Engineer: What is the starting design, and how does it sit? The target is an AraC effector-binding domain-containing protein from the Bacteroidota/Chlorobiota group.

Target: MDTKIIHEPLEISIYGFSGVALNKDYVGTAFRLMDKMWGIVKSQNIADEGVNIWIYEPDEQVFAGVKLKDVPPQDSGLEFKKIIINRYAYYKHTGPYNMIPQAGSKMKKEIAEQGYNISSPYIEIYGHSTPDPAKSETELLMALKE

Starting minibinder: MEDDSDEDIAQILLNMLRNAEGLANLIAAIFGDDDALEAILEALGISDEDRDALIRILFSLYNRYLQRQDEDDD

Folding the sequences together gives this model.
């Protein structure tokens, strides 16, 4: 199986914006939050690490953010999000972003086959883009119950 | 209809992006105006299920544009 189970805790600290995915528009909401975040990061010349992270949580909650090199100015308007998960499933998707849902579906099947149950959050970590979308790397993380 | 394939839709979007001033400005205009996005999706015959795939294609182009700006800071 391509999906790995990671038993070591993970901590993610990012800055961006939270929102509610009205009408279950998760991807559209994450993109709009991300675009709002990049508007601030670029206009205020905030130093970032160039890694987009989208986080999906219960009750249609979405967060789109980026790792920053330094703590941003307090009046930047960016929200801080810290996630700690103790056990999670991990899959690195290599290929176009529009194939991520299929990778997620495969990942869910492999988690169940290994005897685990999916919890929250679900996290997408977008690596640096490449000239060839077939070489793009996106890390998919699904928290596990227990 | 034969023009509803994912490859045809992707080509239409790329052509639209090539004819717009600045890729980021186009993406912001599309997603900052829900009526414009819905009109485009309806005109292209895109299902709600395909909508997410479309947004992820646009995100890939958006992300590449942002990284090119960083590389061209001189």
């Amino acid at each position: 199986m391509d999906t790995k189970i990671i038993h070591e805790p993970l901590e993610i600290s990012i800055y961006g914006f939270s929102g509610v995915a009205l009408n279950k528009d998760y991807v559209g909401t994450a993109f709009r939050l991300m675009d709002k975040m990049w508007g601030i990061v670029k206009s205020q010349n905030i130093a970032d690490e160039g890694v987009n992270i989208w986080i999906y949580e219960p009750d249609e909650q979405v967060f789109a953010g980026v790792k920053l090199k330094d703590v941003p100015p307090q009046d930047s308007g960016l929200e801080f999000k810290k996630i700690i998960i103790n056990r999670y499933a991990y899959y690195k998707h290599t290929g176009p972003y529009n194939m991520i849902p299929q990778a997620g579906s495969k990942m869910k099947k492999e988690i169940a086959e290994q005897g685990y149950n999916i919890s929250s959050p679900y996290i997408e970590i977008y690596g640096h883009s490449t000239p060839d979308p077939a070489k793009s790397e996106t890390e998919l993380l699904m928290a596990l119950k227990e | 209809m034969e023009d509803d394939s994912d490859e045809d839709i992707a080509q239409i979007l790329l052509n639209m992006l090539r004819n717009a001033e600045g890729l980021a400005n186009l993406i912001a205009a599309i997603f900052g105006d829900d009526d414009a996005l819905e009109a485009i999706l309806e005109a292209l015959g895109i299902s709600d299920e395909d909508r997410d795939a479309l947004i992820r294609i646009l995100f890939s182009l958006y992300n590449r544009y942002l990284q090119r700006q960083d590389e061209d800071d001189d």

Analyst: All structures and binding outcomes here are computed, not measured. The binder's fourth helix lies across the target's Val27, Phe31, Met34, Trp38, Trp54 and Tyr97, while its second helix meets the target's Phe31 and Arg32. Both chains have a Phe31; throughout, mutations are in the binder, and the residues they contact are the target's.

Engineer: The first round puts leucine in place of Phe31, tyrosine in place of Gly32 and glutamine in place of Ser60. Binder Phe31 touches target Phe31 and Arg32, Gly32 has no steady partner, and Ser60 meets Tyr97. Is stronger engagement predicted?

Analyst: Yes, stronger in the prediction, so this becomes the parent sequence. Gln60 hydrogen-bonds to Ser136 and the Tyr97 backbone, Leu31 meets Arg32 and Asp35, and Tyr32 grazes Asp35. Glutamine's reach plausibly helps, though no mutation is isolated.

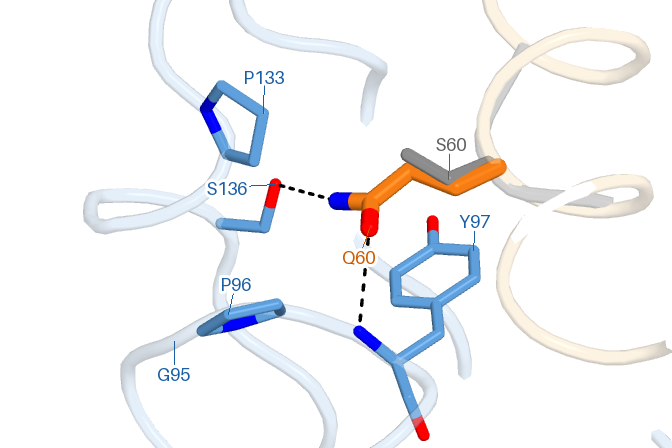
Glutamine replaces Ser60 near Tyr97, Pro133 and Ser136, with the old side chain gray, the new orange and target residues blue. Each close-up shows one of several predicted models, with close polar atoms joined by dashes; only those that persist from model to model count as bonds in the text.

Engineer: Next come leucine in place of Arg56, alanine in place of Phe59 and glutamate in place of Arg64. Arg56 lies along Val27, Tyr97 and Pro101 and bonds to Glu124 and Tyr126; Phe59 contacts Met34, Trp54 and Tyr97; Arg64 meets Pro131. True or false: predicted affinity rises.

Analyst: False; it stays about level, and the parent sequence stands. Leu56 loses the polar bonds but keeps much of the nonpolar contact, which may suffice. Ala59 touches target Phe31 and Trp54, while Glu64 only skims the Ser129 loop.

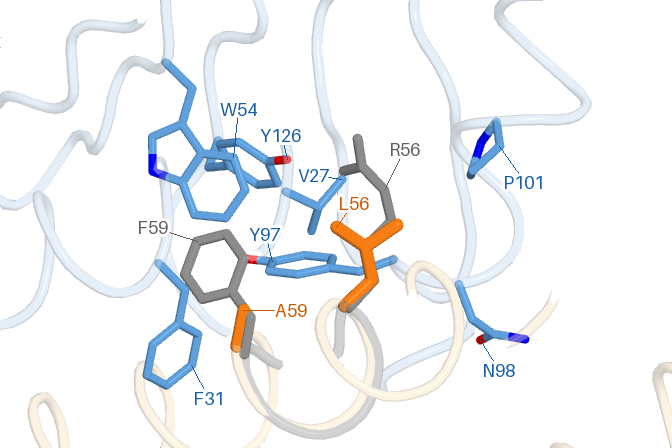
Leucine replaces Arg56 and alanine replaces Phe59 near Val27, Trp54 and Tyr97.

Engineer: How would you classify glutamine in place of Ala53, leucine in place of Phe59 and threonine in place of Gln67? Ala53 grazes Asn98, Phe59 occupies the Trp54 patch, and Gln67 brushes Gly50 and Ser129.

Analyst: Neutral, by prediction, and not kept. Gln53 rests against Asn98, Thr67 brushes Ser129, and Leu59 retains most of the ring's neighbors, suggesting that aromaticity is unnecessary there.

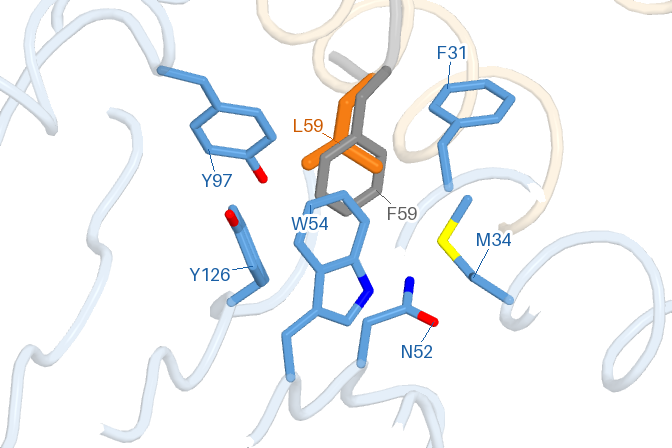
Leucine replaces Phe59 among Met34, Trp54, Tyr97 and Tyr126.

Engineer: Could phenylalanine in place of both Tyr32 and Tyr62, with lysine in place of Arg64, tighten the predicted hold? Tyr32 grazes Asp35 and Arg64 meets Pro131. Tyr62 lies against target Phe31 and Met34 and hydrogen-bonds to Asp35.

Analyst: No, the predicted hold is far looser, and the variant is dropped. No reliable binding arrangement emerges, so there are no contacts to read. Phenylalanine lacks the hydroxyl that Tyr62 offers Asp35, making that loss a suspect.

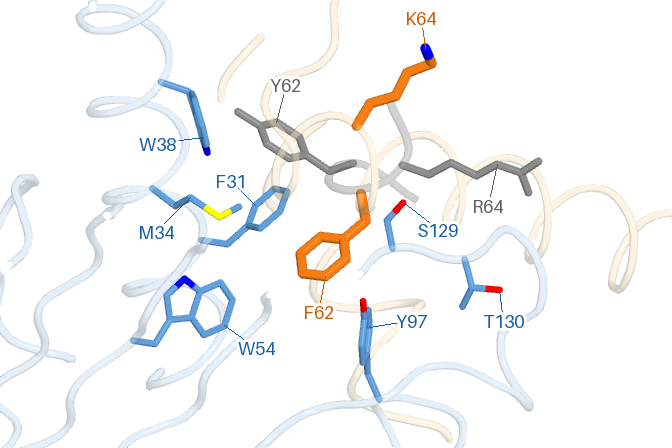
Phenylalanine replaces Tyr62 and lysine replaces Arg64 near Met34, Trp38 and Ser129.

Engineer: Take phenylalanine in place of both Tyr32 and Leu66, and leucine in place of Gln67. Leu66 touches Trp38; the others lightly meet Asp35 and Ser129, respectively. Should we expect stronger engagement?

Analyst: No, about the same is predicted, so the parent sequence stays. Phe32 has no steady partner and Phe66 only grazes Lys42, but Leu67 takes over at Trp38, perhaps compensating. Phe32 now looks less likely to explain the previous round.

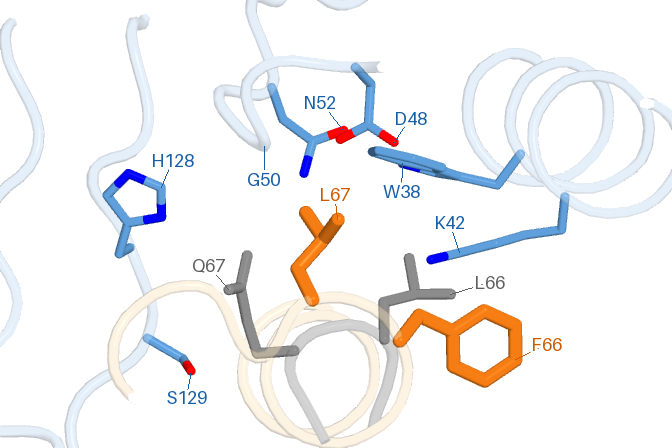
Phenylalanine replaces Leu66 and leucine replaces Gln67 near Trp38 and Lys42.

Engineer: Now it's methionine in place of Ile30, glutamate in place of Tyr62 and tryptophan in place of Arg64. Ile30's backbone bonds to Arg32, Tyr62 bonds to Asp35, and Arg64 touches Pro131. True or false: modelled affinity goes up.

Analyst: False; modelled affinity goes down, and these are discarded. Met30 meets target Phe31 and Trp64 stays at Pro131. Glu62 puts a negative charge beside Asp35, probably trading a hydrogen bond for repulsion.

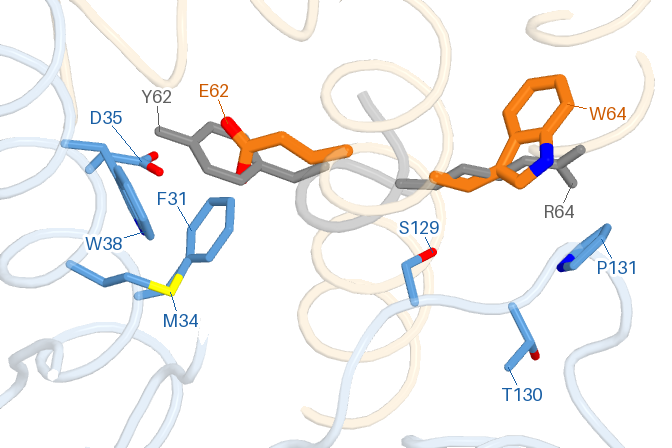
Glutamate replaces Tyr62 and tryptophan replaces Arg64 near Asp35 and Pro131.

Engineer: Where do serine in place of Arg56 and methionine in place of Leu66 fall? Arg56 stretches from Val27 to Glu124, and Leu66 rests on Trp38.

Analyst: Strongly affinity-reducing in the prediction, so neither is kept. The model finds no dependable placement. Since leucine was tolerated at 56, serine's lack of nonpolar bulk is a likelier cause than lost charge, though Met66 may contribute.

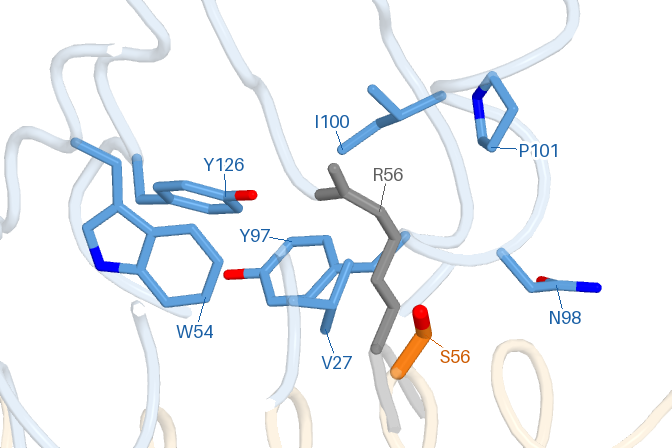
Serine replaces Arg56 near Val27, Tyr97 and Pro101.

Engineer: Might asparagine in place of Asp3, threonine in place of Phe59 and leucine in place of Asn63 give a tighter predicted hold? Asp3 has no steady contact, Phe59 sits by Trp54, and Asn63 hydrogen-bonds to Asn52 and Tyr97.

Analyst: Yes, a tighter hold is predicted, and all three carry forward. Asn3 remains unengaged, Thr59 touches target Phe31 and Trp54, Leu63 meets Met34, and Tyr32 gains a hydrogen bond to Asp35. A smaller residue beside a greasier one may fit this nonpolar patch better.

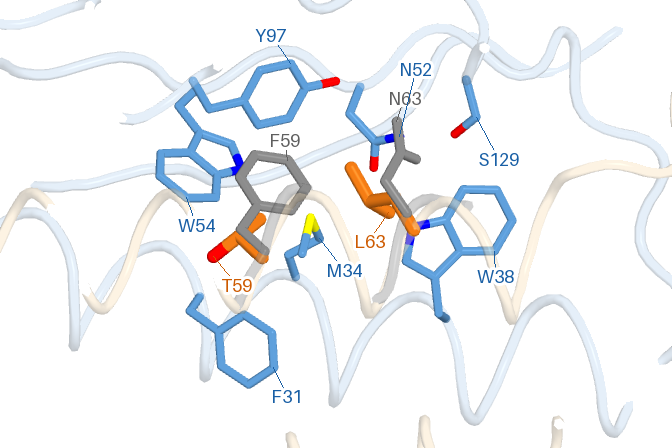
Threonine replaces Phe59 and leucine replaces Asn63 near Met34, Asn52 and Trp54.

Engineer: With lysine in place of both Ile55 and Arg64, is the binder predicted to engage more strongly? Ile55 touches Val27 and Gly28, while Arg64 skims Ser129 and Pro131.

Analyst: Yes, more strongly in the model, giving a new parent sequence. Lys55 keeps the Val27 contact and forms a salt bridge to Asp25, which binder Arg51 gives up. Lys64 still skims the loop, so better-placed charge at 55 is the likelier explanation.

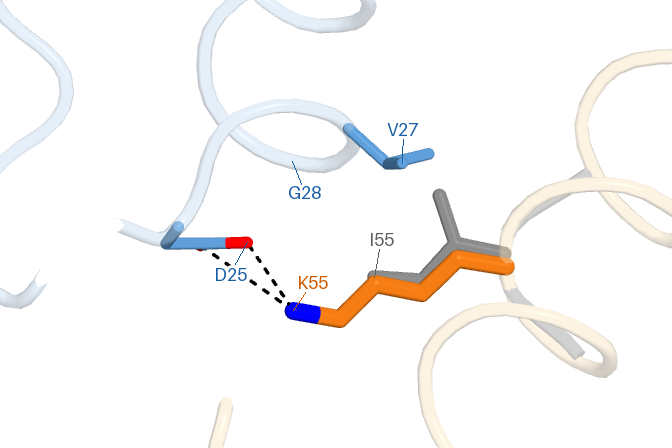
Lysine replaces Ile55 beside Asp25, Val27 and Gly28.

Engineer: Consider alanine in place of Tyr62, the partner of Met34 and Asp35, and arginine in place of Lys64, which brushes Ser129 and Pro131. True or false: computed affinity improves.

Analyst: False; computed affinity falls sharply, and the parent sequence stands. Ala62 retains only target Phe31, and Arg64 grazes Ser129. Arginine was present in earlier parent sequences, so losing tyrosine's ring and hydroxyl probably matters more.

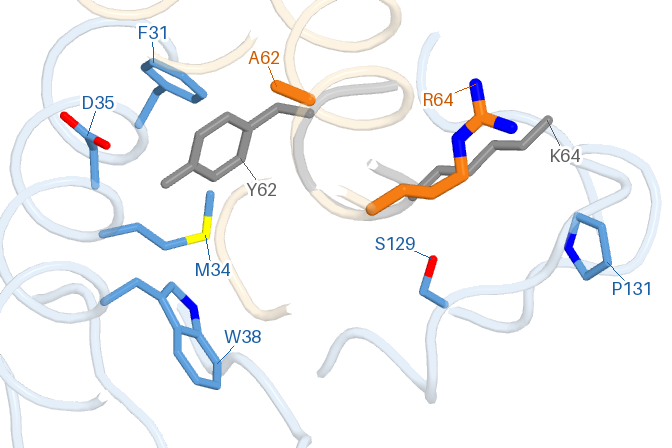
Alanine replaces Tyr62 and arginine replaces Lys64 near Met34, Asp35 and Ser129.

Engineer: How does phenylalanine in place of Leu31, alone, classify? The leucine touches target Phe31.

Analyst: Affinity-enhancing, as predicted, and it is kept. The restored ring contacts Gly28 and target Phe31, with a backbone hydrogen bond to Arg32. Its broad face probably covers this helix better, suggesting that the first round gained despite its leucine.

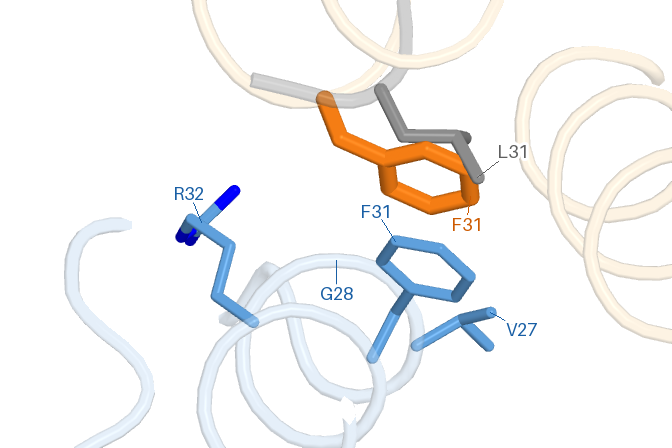
Phenylalanine replaces Leu31 near the target's Gly28, Phe31 and Arg32.

Engineer: Could leucine in place of Gln11, a first-helix residue without steady target contact, tighten the modelled hold?

Analyst: No, the modelled hold stays similar, and it isn't adopted. Leu11 also has no steady partner, so its chemistry probably matters little to the interface.

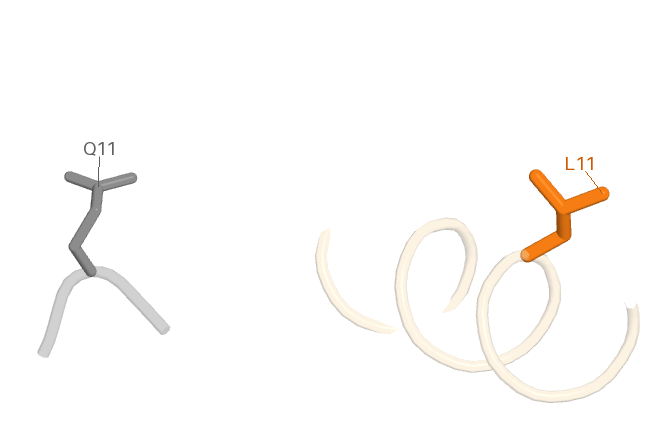
Leucine replaces Gln11, with the old binder laid onto the new pose and no target residue close enough to draw.

Engineer: Will aspartate in place of Ala53 and glutamate in place of Gln67 strengthen predicted engagement? Ala53 grazes Asn98, and Gln67 now hydrogen-bonds to the Ser129 backbone.

Analyst: No, predicted engagement is about as strong, leaving the parent sequence unchanged. Asp53 rests against Asn98, while Glu67 preserves the backbone bond and touches His128, apparently doing glutamine's job.

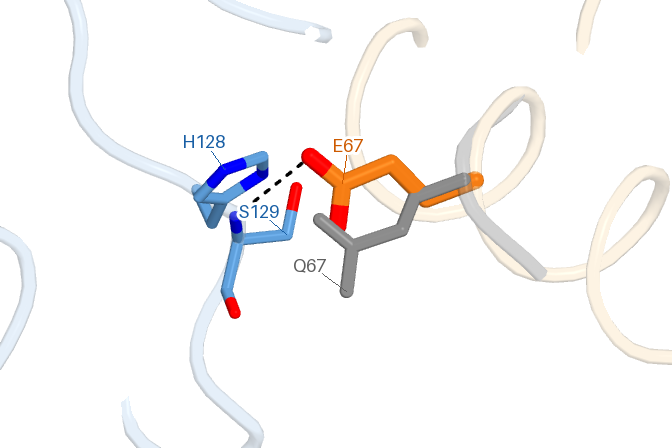
Glutamate replaces Gln67 beside His128 and Ser129.

Engineer: Suppose serine goes in place of Phe31 and arginine in place of Gln67. The ring covers Gly28 and target Phe31, and the glutamine bonds to Ser129. True or false: expected affinity increases.

Analyst: False; expected affinity drops steeply, and both are set aside. Ser31 still meets target Phe31 but loses Gly28 and Arg32, and Arg67 touches Ser129 without the hydrogen bond. Serine is probably too small to cover that surface.

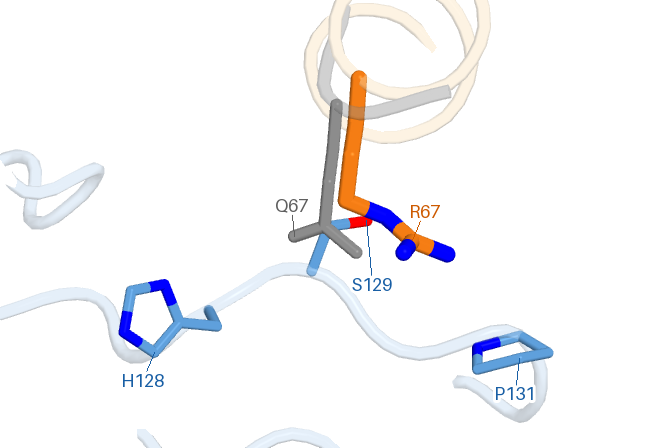
Arginine replaces Gln67 near His128, Ser129 and Pro131.

Engineer: Classify asparagine in place of Ile27, leucine in place of Phe31 and methionine in place of Gln67. The first two old residues flank target Phe31, and Gln67 bonds to Ser129.

Analyst: Markedly affinity-reducing in the model, so they aren't retained. Asn27 scarcely reaches target Phe31, Leu31 loses Gly28, and Met67 shifts to Trp38 and Gly50. Thinner nonpolar cover around the target's ring is a plausible cause.

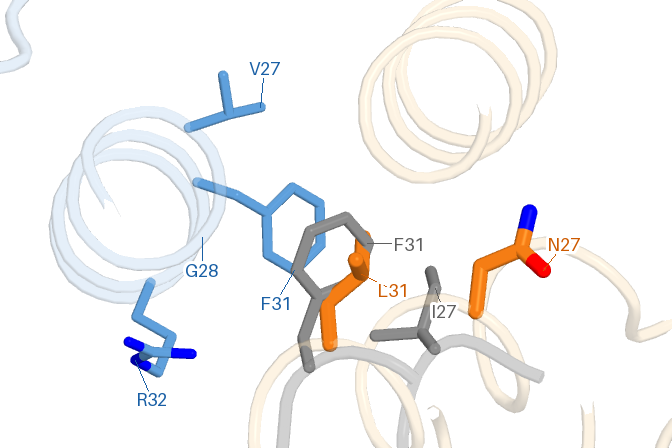
Asparagine replaces Ile27 and leucine replaces Phe31 near the target's Gly28 and Phe31.

Engineer: Could threonine in place of Tyr32, lysine in place of Arg56 and alanine in place of Gln67 tighten the computed hold? The old residues bond to Asp35, to Glu124 and Tyr126, and to Ser129, respectively.

Analyst: No, the computed hold is much looser, and the parent sequence remains. Thr32 and Ala67 lose their hydrogen bonds, while Lys56 keeps its polar partners but loses Ile100. These losses may add up; the contacts don't single one out.

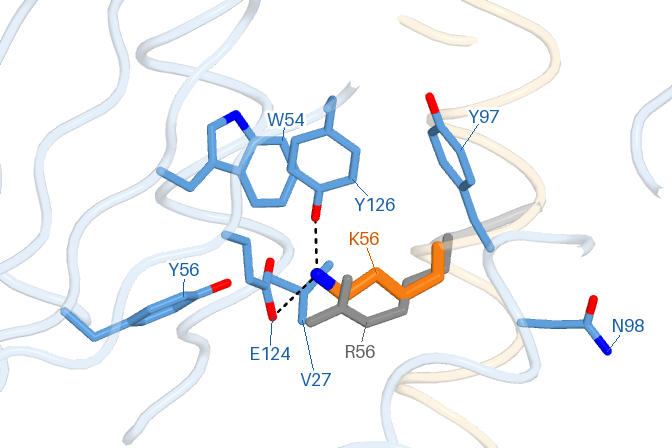
Lysine replaces Arg56 near Tyr97, Glu124 and Tyr126.

Engineer: Which design comes out best overall?

Analyst: The one from the eleventh round, predicted to bind far better than the start, with a confidently modelled interface. It carries Asn3, Tyr32, Lys55, Thr59, Gln60, Leu63 and Lys64, with Phe31 restored.

Final sequence: MENDSDEDIAQILLNMLRNAEGLANLIAAIFYDDDALEAILEALGISDEDRDALKRILTQLYLKYLQRQDEDDD

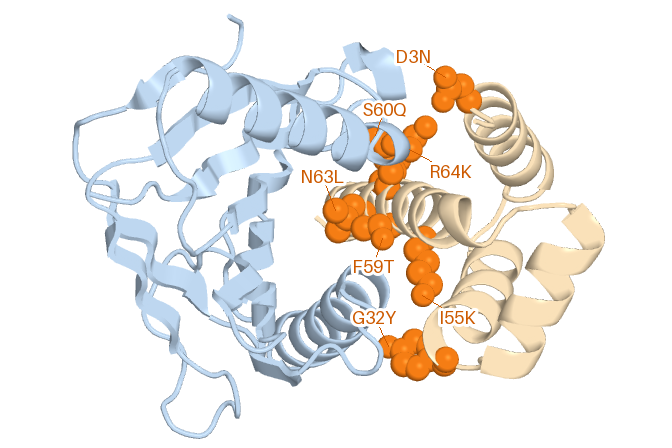
The final complex shows the target in pale blue, the binder in pale orange and side chains differing from the start as orange spheres.

Engineer: So what does this target want from a binder?

Analyst: The predictions favor nonpolar cover around target Phe31, from Ile27 and an aromatic ring at binder position 31, plus tyrosine at 62 to touch Met34 and bond to Asp35. Position 56 appears to need bulk against Val27 and Tyr97, with arginine also reaching Glu124, whereas 59 tolerates small residues. Tyr32 near Asp35, Lys55 near Asp25, Gln60 near Ser136 and Leu63 against Met34 are favored too, although each arrived with other mutations. The predictions argue against replacing Tyr62, placing negative charge beside Asp35, or shrinking positions 31 and 56 to serine.